Editing a minibinder against a TonB-dependent receptor-like protein

Our target is a TonB-dependent receptor-like beta-barrel domain-containing protein from Pasteurellaceae.

Here is its sequence: MNLTAYLGERRLEQYLSIPRITQIRNAGHAGGVIDFTRYYAGTDVHLQHDFTNNFNVITGVAFDYMQDKRKGYENFNGTINGIKGALRRDETNKIYNLDPYMQAQWAFLPNWSFHSGLRHSTTTFKSKDHYLRNGDDSGHKKMKNGFQVLG

And here is the starting minibinder: GLVFVQVFDSKKELNSFLKAVKKFSKENGINFYPVPFKPGGLFLVFVMIKDDDFDKFFGDFDDDDDDFEEDLKAFMAMRQMFRALQQAMQQQQ

In silico complex, binder last:
Amino acid sequence: MNLTAYLGERRLEQYLSIPRITQIRNAGHAGGVIDFTRYYAGTDVHLQHDFTNNFNVITGVAFDYMQDKRKGYENFNGTINGIKGALRRDETNKIYNLDPYMQAQWAFLPNWSFHSGLRHSTTTFKSKDHYLRNGDDSGHKKMKNGFQVLG
Amino acid sequence: GLVFVQVFDSKKELNSFLKAVKKFSKENGINFYPVPFKPGGLFLVFVMIKDDDFDKFFGDFDDDDDDFEEDLKAFMAMRQMFRALQQAMQQQQ
């Protein structure tokens, strides 16, 4: 059994020079403070099956995940500028992928070998707007990739 | 940052992997921070990659307006980068 995994996180917080009046006049504006966090994780697990000294099969599953959390705030509170104010944007986007796979290797001659593989890929995208000041744009999409032969 | 984890069946394979990580780090000019860990008969290596090194290898992290196509492109690029990293770090002796 072979196990590989990863886990990571990135964050960006940024204060923009957006005027207070621009935000007040436009209720759909995401604000002058950006708070963006991305999470990612994945794993790959496989087994090698040696049927002979020159023929083996690998079977496995790979999973990958990414989540984005996007928040926007006003860059003012009352008449005070340059501080984190009211929440204006709060969205979560998720993407994940699941790939079952199989590979075969056959060394049928001393200097010749055959390699083949099958892989099915399913990718799902989900979006959720947790704050409705700028409208609800929550969604759900699913996308599939066909099987592939690996050479 | 990023943490990459690999499980091994033996100490020999773990040590060979550590050598491969060091070689890959020198060849690409990227700092990897491998930490071996051996809990109860398992052999693990945690490879930590700091944000600066990750961005140097795979490009800067930025704040784009999200839509389906941009998020999908970012996700596929991250999948490709992690597969490439996994392959480059896997060494068999």
């Amino acid at each position: 059994m072979n196990l590989t995994a990863y886990l990571g996180e990135r964050r960006l917080e940024q204060y923009l020079s957006i005027p207070r009046i621009t935000q007040i006049r436009n209720a759909g504006h995401a604000g002058g403070v950006i708070d963006f966090t991305r999470y990612y994780a994945g794993t790959d697990v496989h087994l090698q099956h040696d049927f002979t000294n020159n023929f083996n099969v690998i079977t496995g599953v790979a999973f990958d995940y990414m989540q984005d959390k996007r928040k926007g705030y006003e860059n003012f509170n009352g008449t005070i500028n340059g501080i984190k104010g009211a929440l204006r944007r709060d969205e979560t986007n998720k993407i994940y992928n699941l790939d079952p796979y199989m590979q075969a290797q056959w060394a049928f001659l001393p200097n010749w070998s055959f390699h083949s593989g099958l892989r099915h890929s399913t990718t799902t995208f989900k979006s959720k707007d947790h704050y409705l000041r700028n409208g609800d744009d929550s969604g759900h999409k699913k996308m599939k990739n066909g099987f592939q032969v690996l050479g | 940052g990023l943490v990459f984890v690999q499980v091994f069946d033996s100490k020999k394979e773990l040590n060979s992997f550590l050598k491969a990580v060091k070689k890959f780090s020198k060849e690409n000019g990227i700092n990897f921070y491998p930490v071996p860990f051996k809990p109860g008969g398992l052999f693990l290596v945690f490879v930590m990659i700091k944000d600066d090194d990750f961005d140097k290898f795979f490009g800067d992290f930025d704040d784009d307006d999200d839509d389906f196509e941009e998020d999908l492109k970012a996700f596929m690029a991250m999948r490709q980068m992690f597969r490439a990293l996994q392959q480059a770090m896997q060494q068999q002796q």

None of these binders has been made or tested, so every structure and outcome is a prediction.

We begin with V3L/D63A, and predicted affinity is about the same. Binder position 3 hydrogen-bonds to target L7 through its backbone, which leucine preserves. In the binder's loop, alanine trades a salt bridge with target R70 for a backbone hydrogen bond and adds contact with target L12. The starting design remains our best so far, the incumbent.

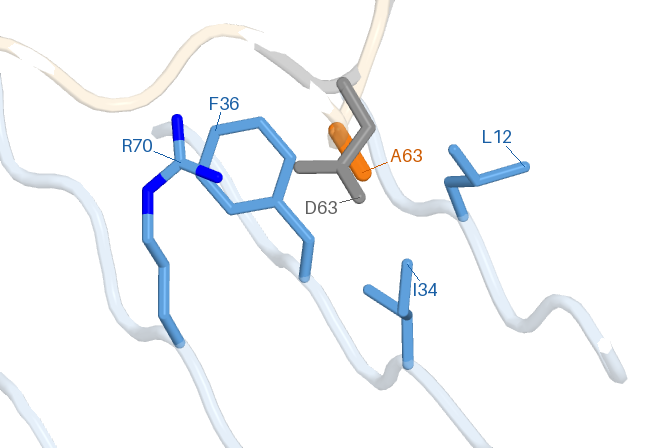
D63A beside target L12, I34, F36 and R70, with the old side chain gray, the new one orange and target residues blue. Throughout, dashed lines are the polar contacts of just the one model drawn; the text goes by what most predictions agree on, which may be fewer bonds.

Next comes Q6Y/D55G, which is predicted to be harmful. In the incumbent, Q6 hydrogen-bonds to target N2, L3 and T4, and D55 pairs with target R10. Losing these polar links may be the cost, but the model cannot place the edited binder reliably.

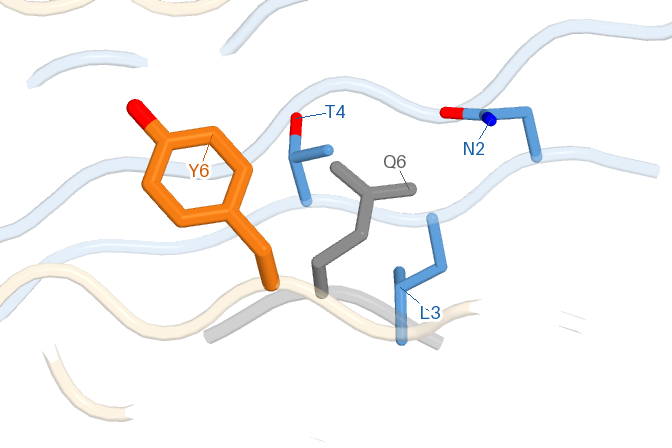
Q6Y with target N2, L3 and T4.

With F4L/F54K, predicted affinity is lower. Binder F4 rests against target T4, while binder F54 grazes target R10 and Y40. A lysine near that arginine could be repelled, though there is no dependable structure to check.

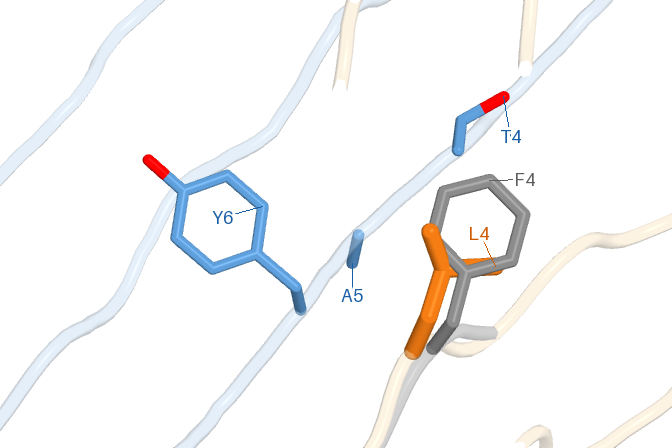
F4L with target T4, A5 and Y6.

M76Q/Q86E is predicted to be harmless, without displacing the incumbent. Both edits lie in the binder's third helix. Position 76 only brushes target T123 either way, and glutamate at 86 keeps glutamine's hydrogen bond to target T4, whose hydroxyl can donate to either side chain.

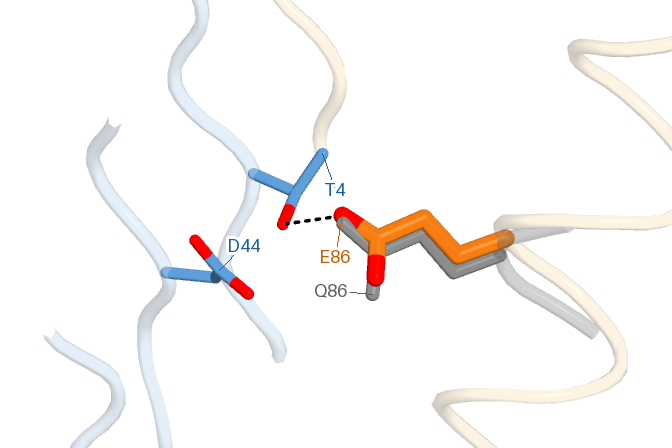
Q86E with target T4 and D44.

The V3A/D51L design is less likely to bind, by the model. Leucine cannot make the salt bridge from binder D51 to target R10, and alanine, a poorer strand former than valine, may loosen the pairing with target L7. The new pose is uncertain, so both explanations are guesses.

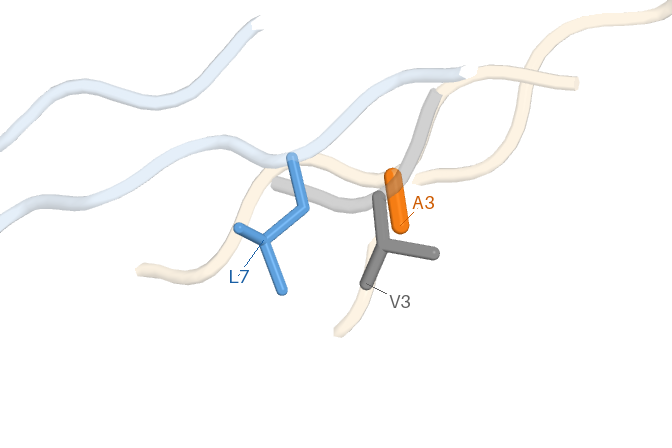
V3A with target L7.

Now take F4M/D71M/F75G, where predicted affinity hardly moves. Glycine gives up the binder ring's broad contact around target M66, I95 and N97. Meanwhile, M71 removes a negative charge near target D68 and lies across target M66, I95 and F125, and binder M4 reaches target Y6. Gains and losses may cancel, and we keep the incumbent.

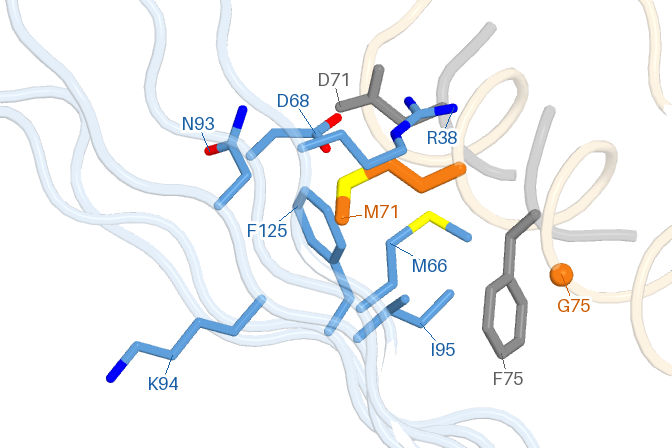
D71M and F75G with target R38, M66, D68, N93, K94, I95 and F125.

For F4I/F75H, predicted affinity is higher. Histidine keeps a ring against target D64, Y65, M66 and I95 and adds a hydrogen bond to target N97, while isoleucine makes lighter contact with target T4 than phenylalanine does. A polar ring plausibly suits this partly polar patch, although we cannot separate the edits. Both go into the new incumbent.

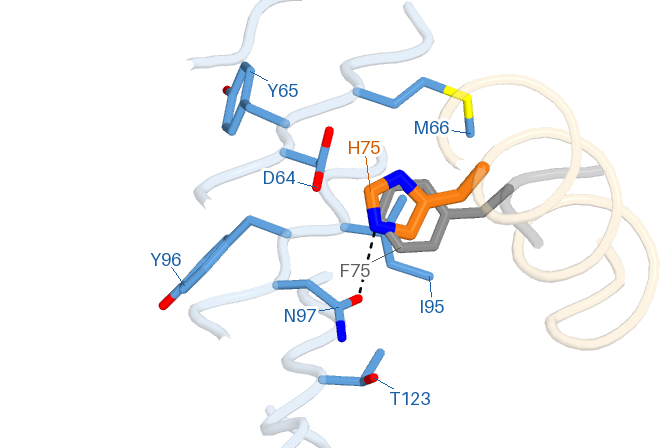
F75H with target D64, Y65, M66, I95, Y96, N97 and T123.

D9E/F68E leaves predicted affinity essentially unchanged. The longer binder E9 reaches the backbone of target M1 with a hydrogen bond. Binder E68 stays against target F125 and adds a salt bridge to target K141. Exposed polar links often yield little because water competes for them, which may apply here. Neither edit is kept.

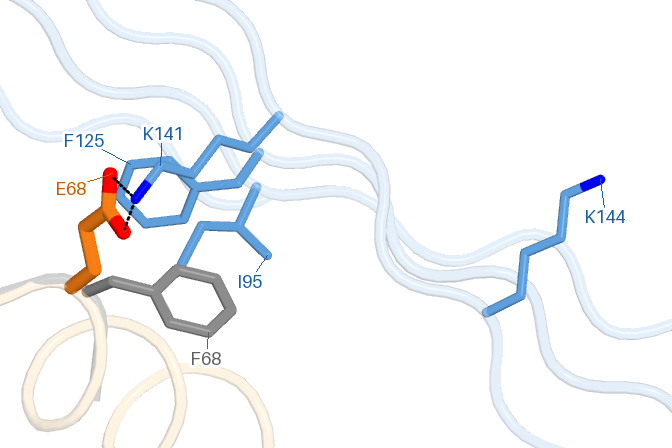
F68E with target I95, F125, K141 and K144.

V5E/Q6R/D66R is predicted to be harmful. The binder strand keeps its hydrogen bonds to target N2, T4 and A5, but binder position 66 goes from pairing with target R89 to facing it with a like charge. That repulsion may contribute, as may the lost hydrogen bond from binder D71 to target N93.

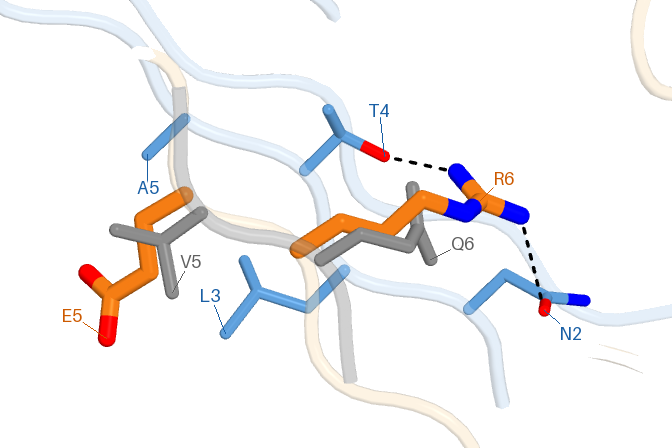
Q6R and V5E with target N2, L3, T4 and A5.

With F61D/H75F, predicted affinity is far lower, and no reliable pose emerges. The incumbent's F61 lies against target R10, R11, L12, F36 and R38, a surface aspartate is too small and polar to cover. H75F forfeits the hydrogen bond to target N97 but merely restores the starting residue, so I suspect F61D more.

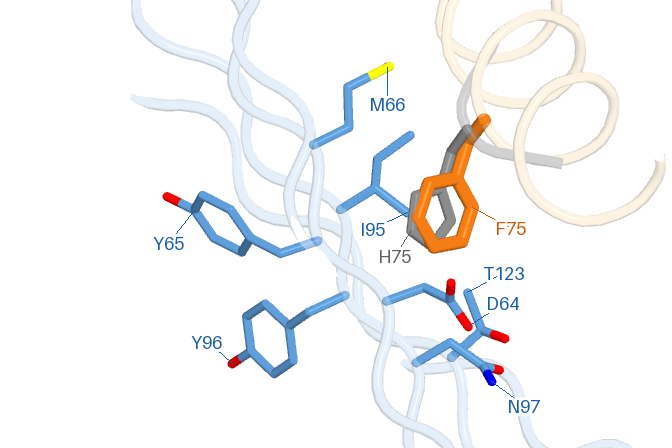
H75F with target D64, Y65, M66, I95, Y96, N97 and T123.

L2Y/V3I/R83L makes binding less likely, by the model. Binder position 2 shifts from target Y6 to G8, R10 and Y40, while binder I3 keeps the backbone pairing. R83L removes a like charge near target R119, which sounds favorable, so leaving target Y6 is one possible cost.

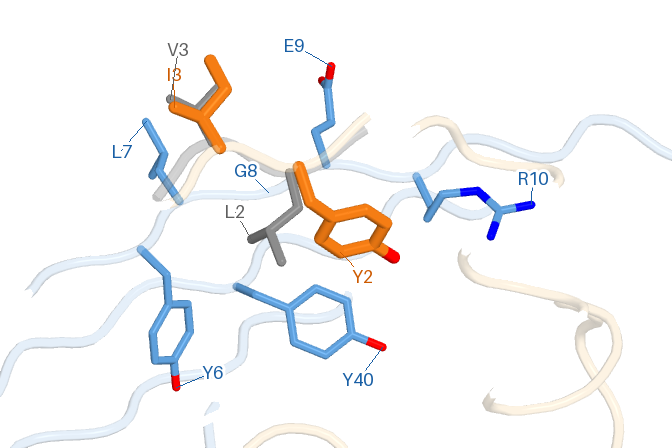
L2Y and V3I with target Y6, L7, G8, E9, R10 and Y40.

Next is D64R/A74N, and predicted affinity is far higher. Where alanine simply touches target M66, asparagine also hydrogen-bonds to target R10 and R38, whose arginine groups are good donors for its oxygen. Binder position 64 loses its faint contact with target R70. Elsewhere, binder F54 settles against target G8 and binder F58 against target R10 and Y40, as binder D51 lets go of that arginine. The new bonds and the rearrangement may both matter. This becomes the incumbent.

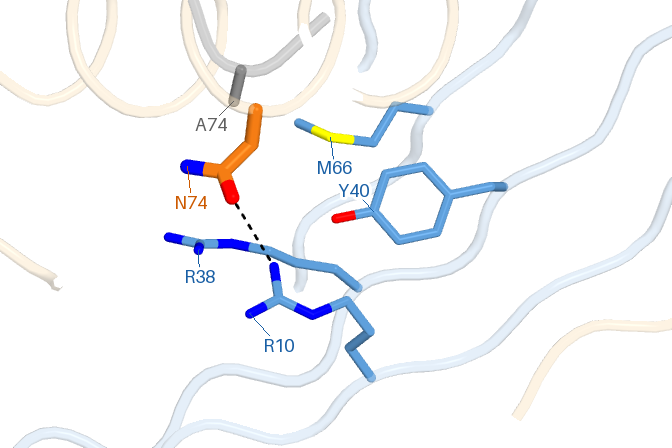
A74N with target R10, R38, Y40 and M66.

F58W/F61I is predicted to be very harmful. Tryptophan loses the hold of binder F58 on target R10 and Y40, and binder position 61 slides from target L12 and I34 toward R10 and R38. The loop seems to need particular shapes, beyond hydrophobicity alone.

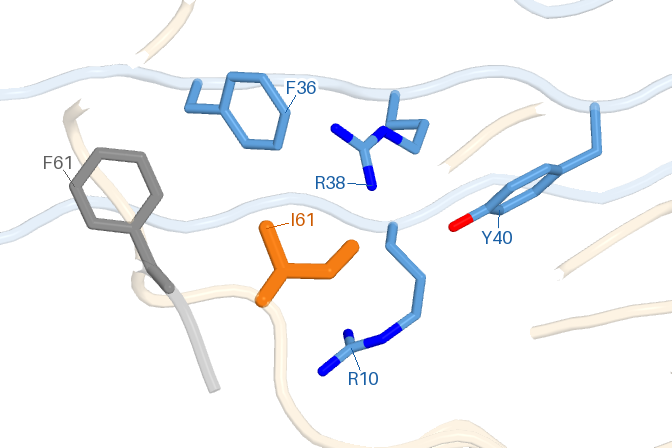
F61I with target R10, F36, R38 and Y40, the old binder overlaid on the new pose.

By the model, L2F/F58D is much less likely to bind, and its placement is unresolved. It enlarges the leucine beside target Y6 and removes the ring covering target R10 and Y40. Aspartate could in principle pair with that arginine, but probably cannot replace the flat surface.

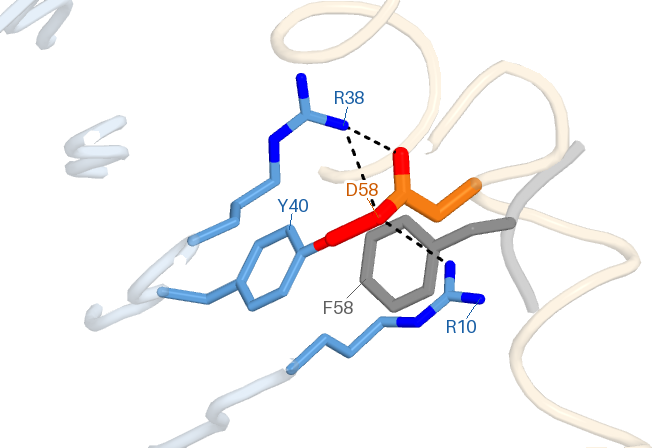
F58D with target R10, R38 and Y40.

For L2F/R83E, predicted affinity is far lower. Locally things look attractive: binder F2 extends from target Y6 to L7 and G8, and binder E83 turns repulsion with target R119 into a salt bridge. However, binder F54 and F58 both lose contact with target R10, which may outweigh those gains.

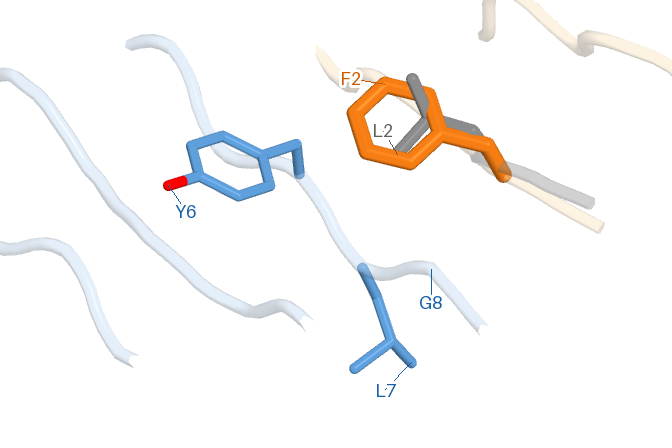
L2F with target Y6, L7 and G8.

F8M/D67S/R79V is predicted to be helpful. Serine gives up salt bridges to target R70 and R89 but replaces repulsion from target E91 with a hydrogen bond. Valine likewise surrenders bridges to target D64 and D99, still touching the former, and removes a positive charge near target R119. Binder position 8 has no lasting contact either way. Relief of repulsion may explain the gain, though no edit is isolated. All three enter the incumbent.

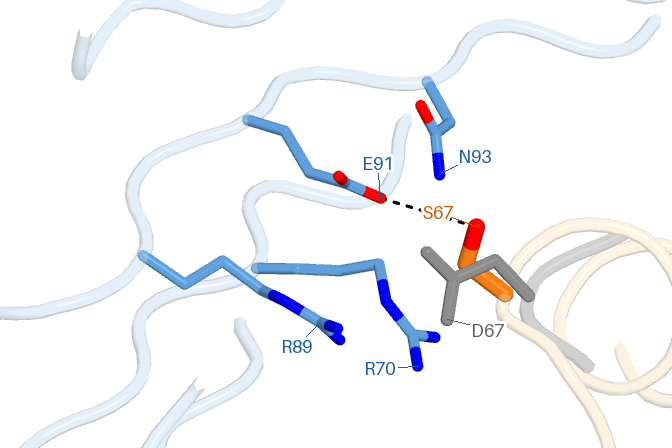
D67S with target R70, R89, E91 and N93.

With V3L/D62P/D71S, predicted affinity is lower. Leucine preserves the backbone bond to target L7, and proline only skims target I34. Serine exchanges repulsion from target D68 for a hydrogen bond, but loses aspartate's salt bridges to target R38 and R70 and its hydrogen bond to target N93. Those losses, or a stiffer loop, could be responsible.

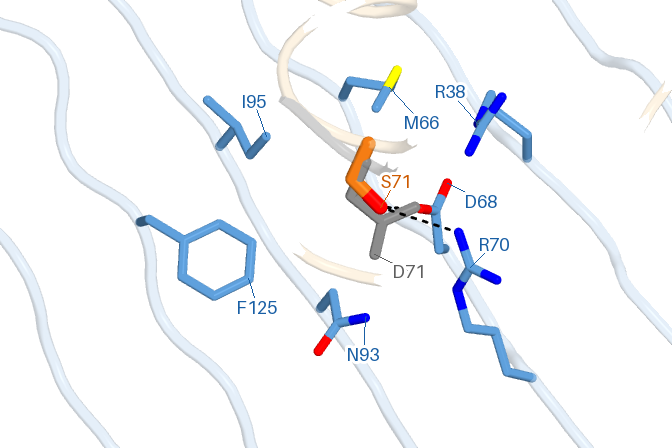
D71S with target R38, M66, D68, R70, N93, I95 and F125.

Our best design overall therefore carries F4I/F8M/D64R/D67S/A74N/F75H/R79V, with a confidently modelled interface and far higher predicted affinity than the start.

Here is its sequence: GLVIVQVMDSKKELNSFLKAVKKFSKENGINFYPVPFKPGGLFLVFVMIKDDDFDKFFGDFDDRDDSFEEDLKNHMAMVQMFRALQQAMQQQQ

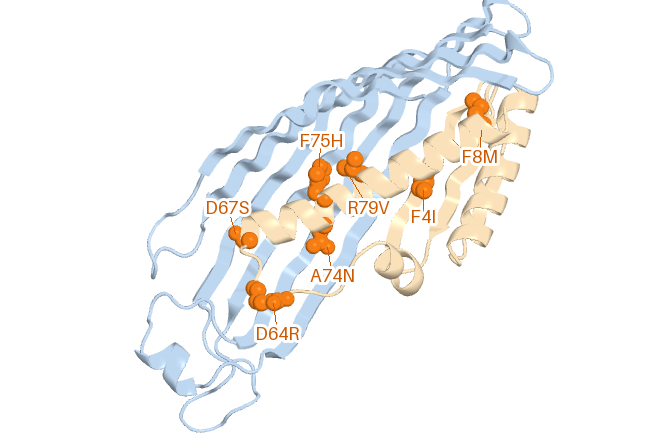
The final complex, with the target pale blue, the binder pale orange and side chains that differ from the start as orange spheres.

So what does this target want? The predictions favor a binder strand whose positions 1, 3, 5 and 7 pair through the backbone with target E9, L7, A5 and L3, with leucine at 2 against target Y6 and glutamine at 6 bonding to target N2 and T4. They favor phenylalanines at binder 54, 58 and 61, covering the target from R10 and Y40 across to L12, I34 and F36.

Along the binder's third helix, they favor well-matched polar groups: serine at 67 for target E91, aspartate at 71 for target R38 and R70, asparagine at 74 for target R10 and R38, and histidine at 75 for target N97. A small neutral side chain appears to suit binder 79.

They argue against aromatic residues at binder position 2, replacing the loop phenylalanines, and placing positive charge beside target R89. Because the edits come in groups, each preference is an inference. And avoid judging a salt bridge alone: the predictions suggest weighing it against neighboring like charges and any contacts lost elsewhere.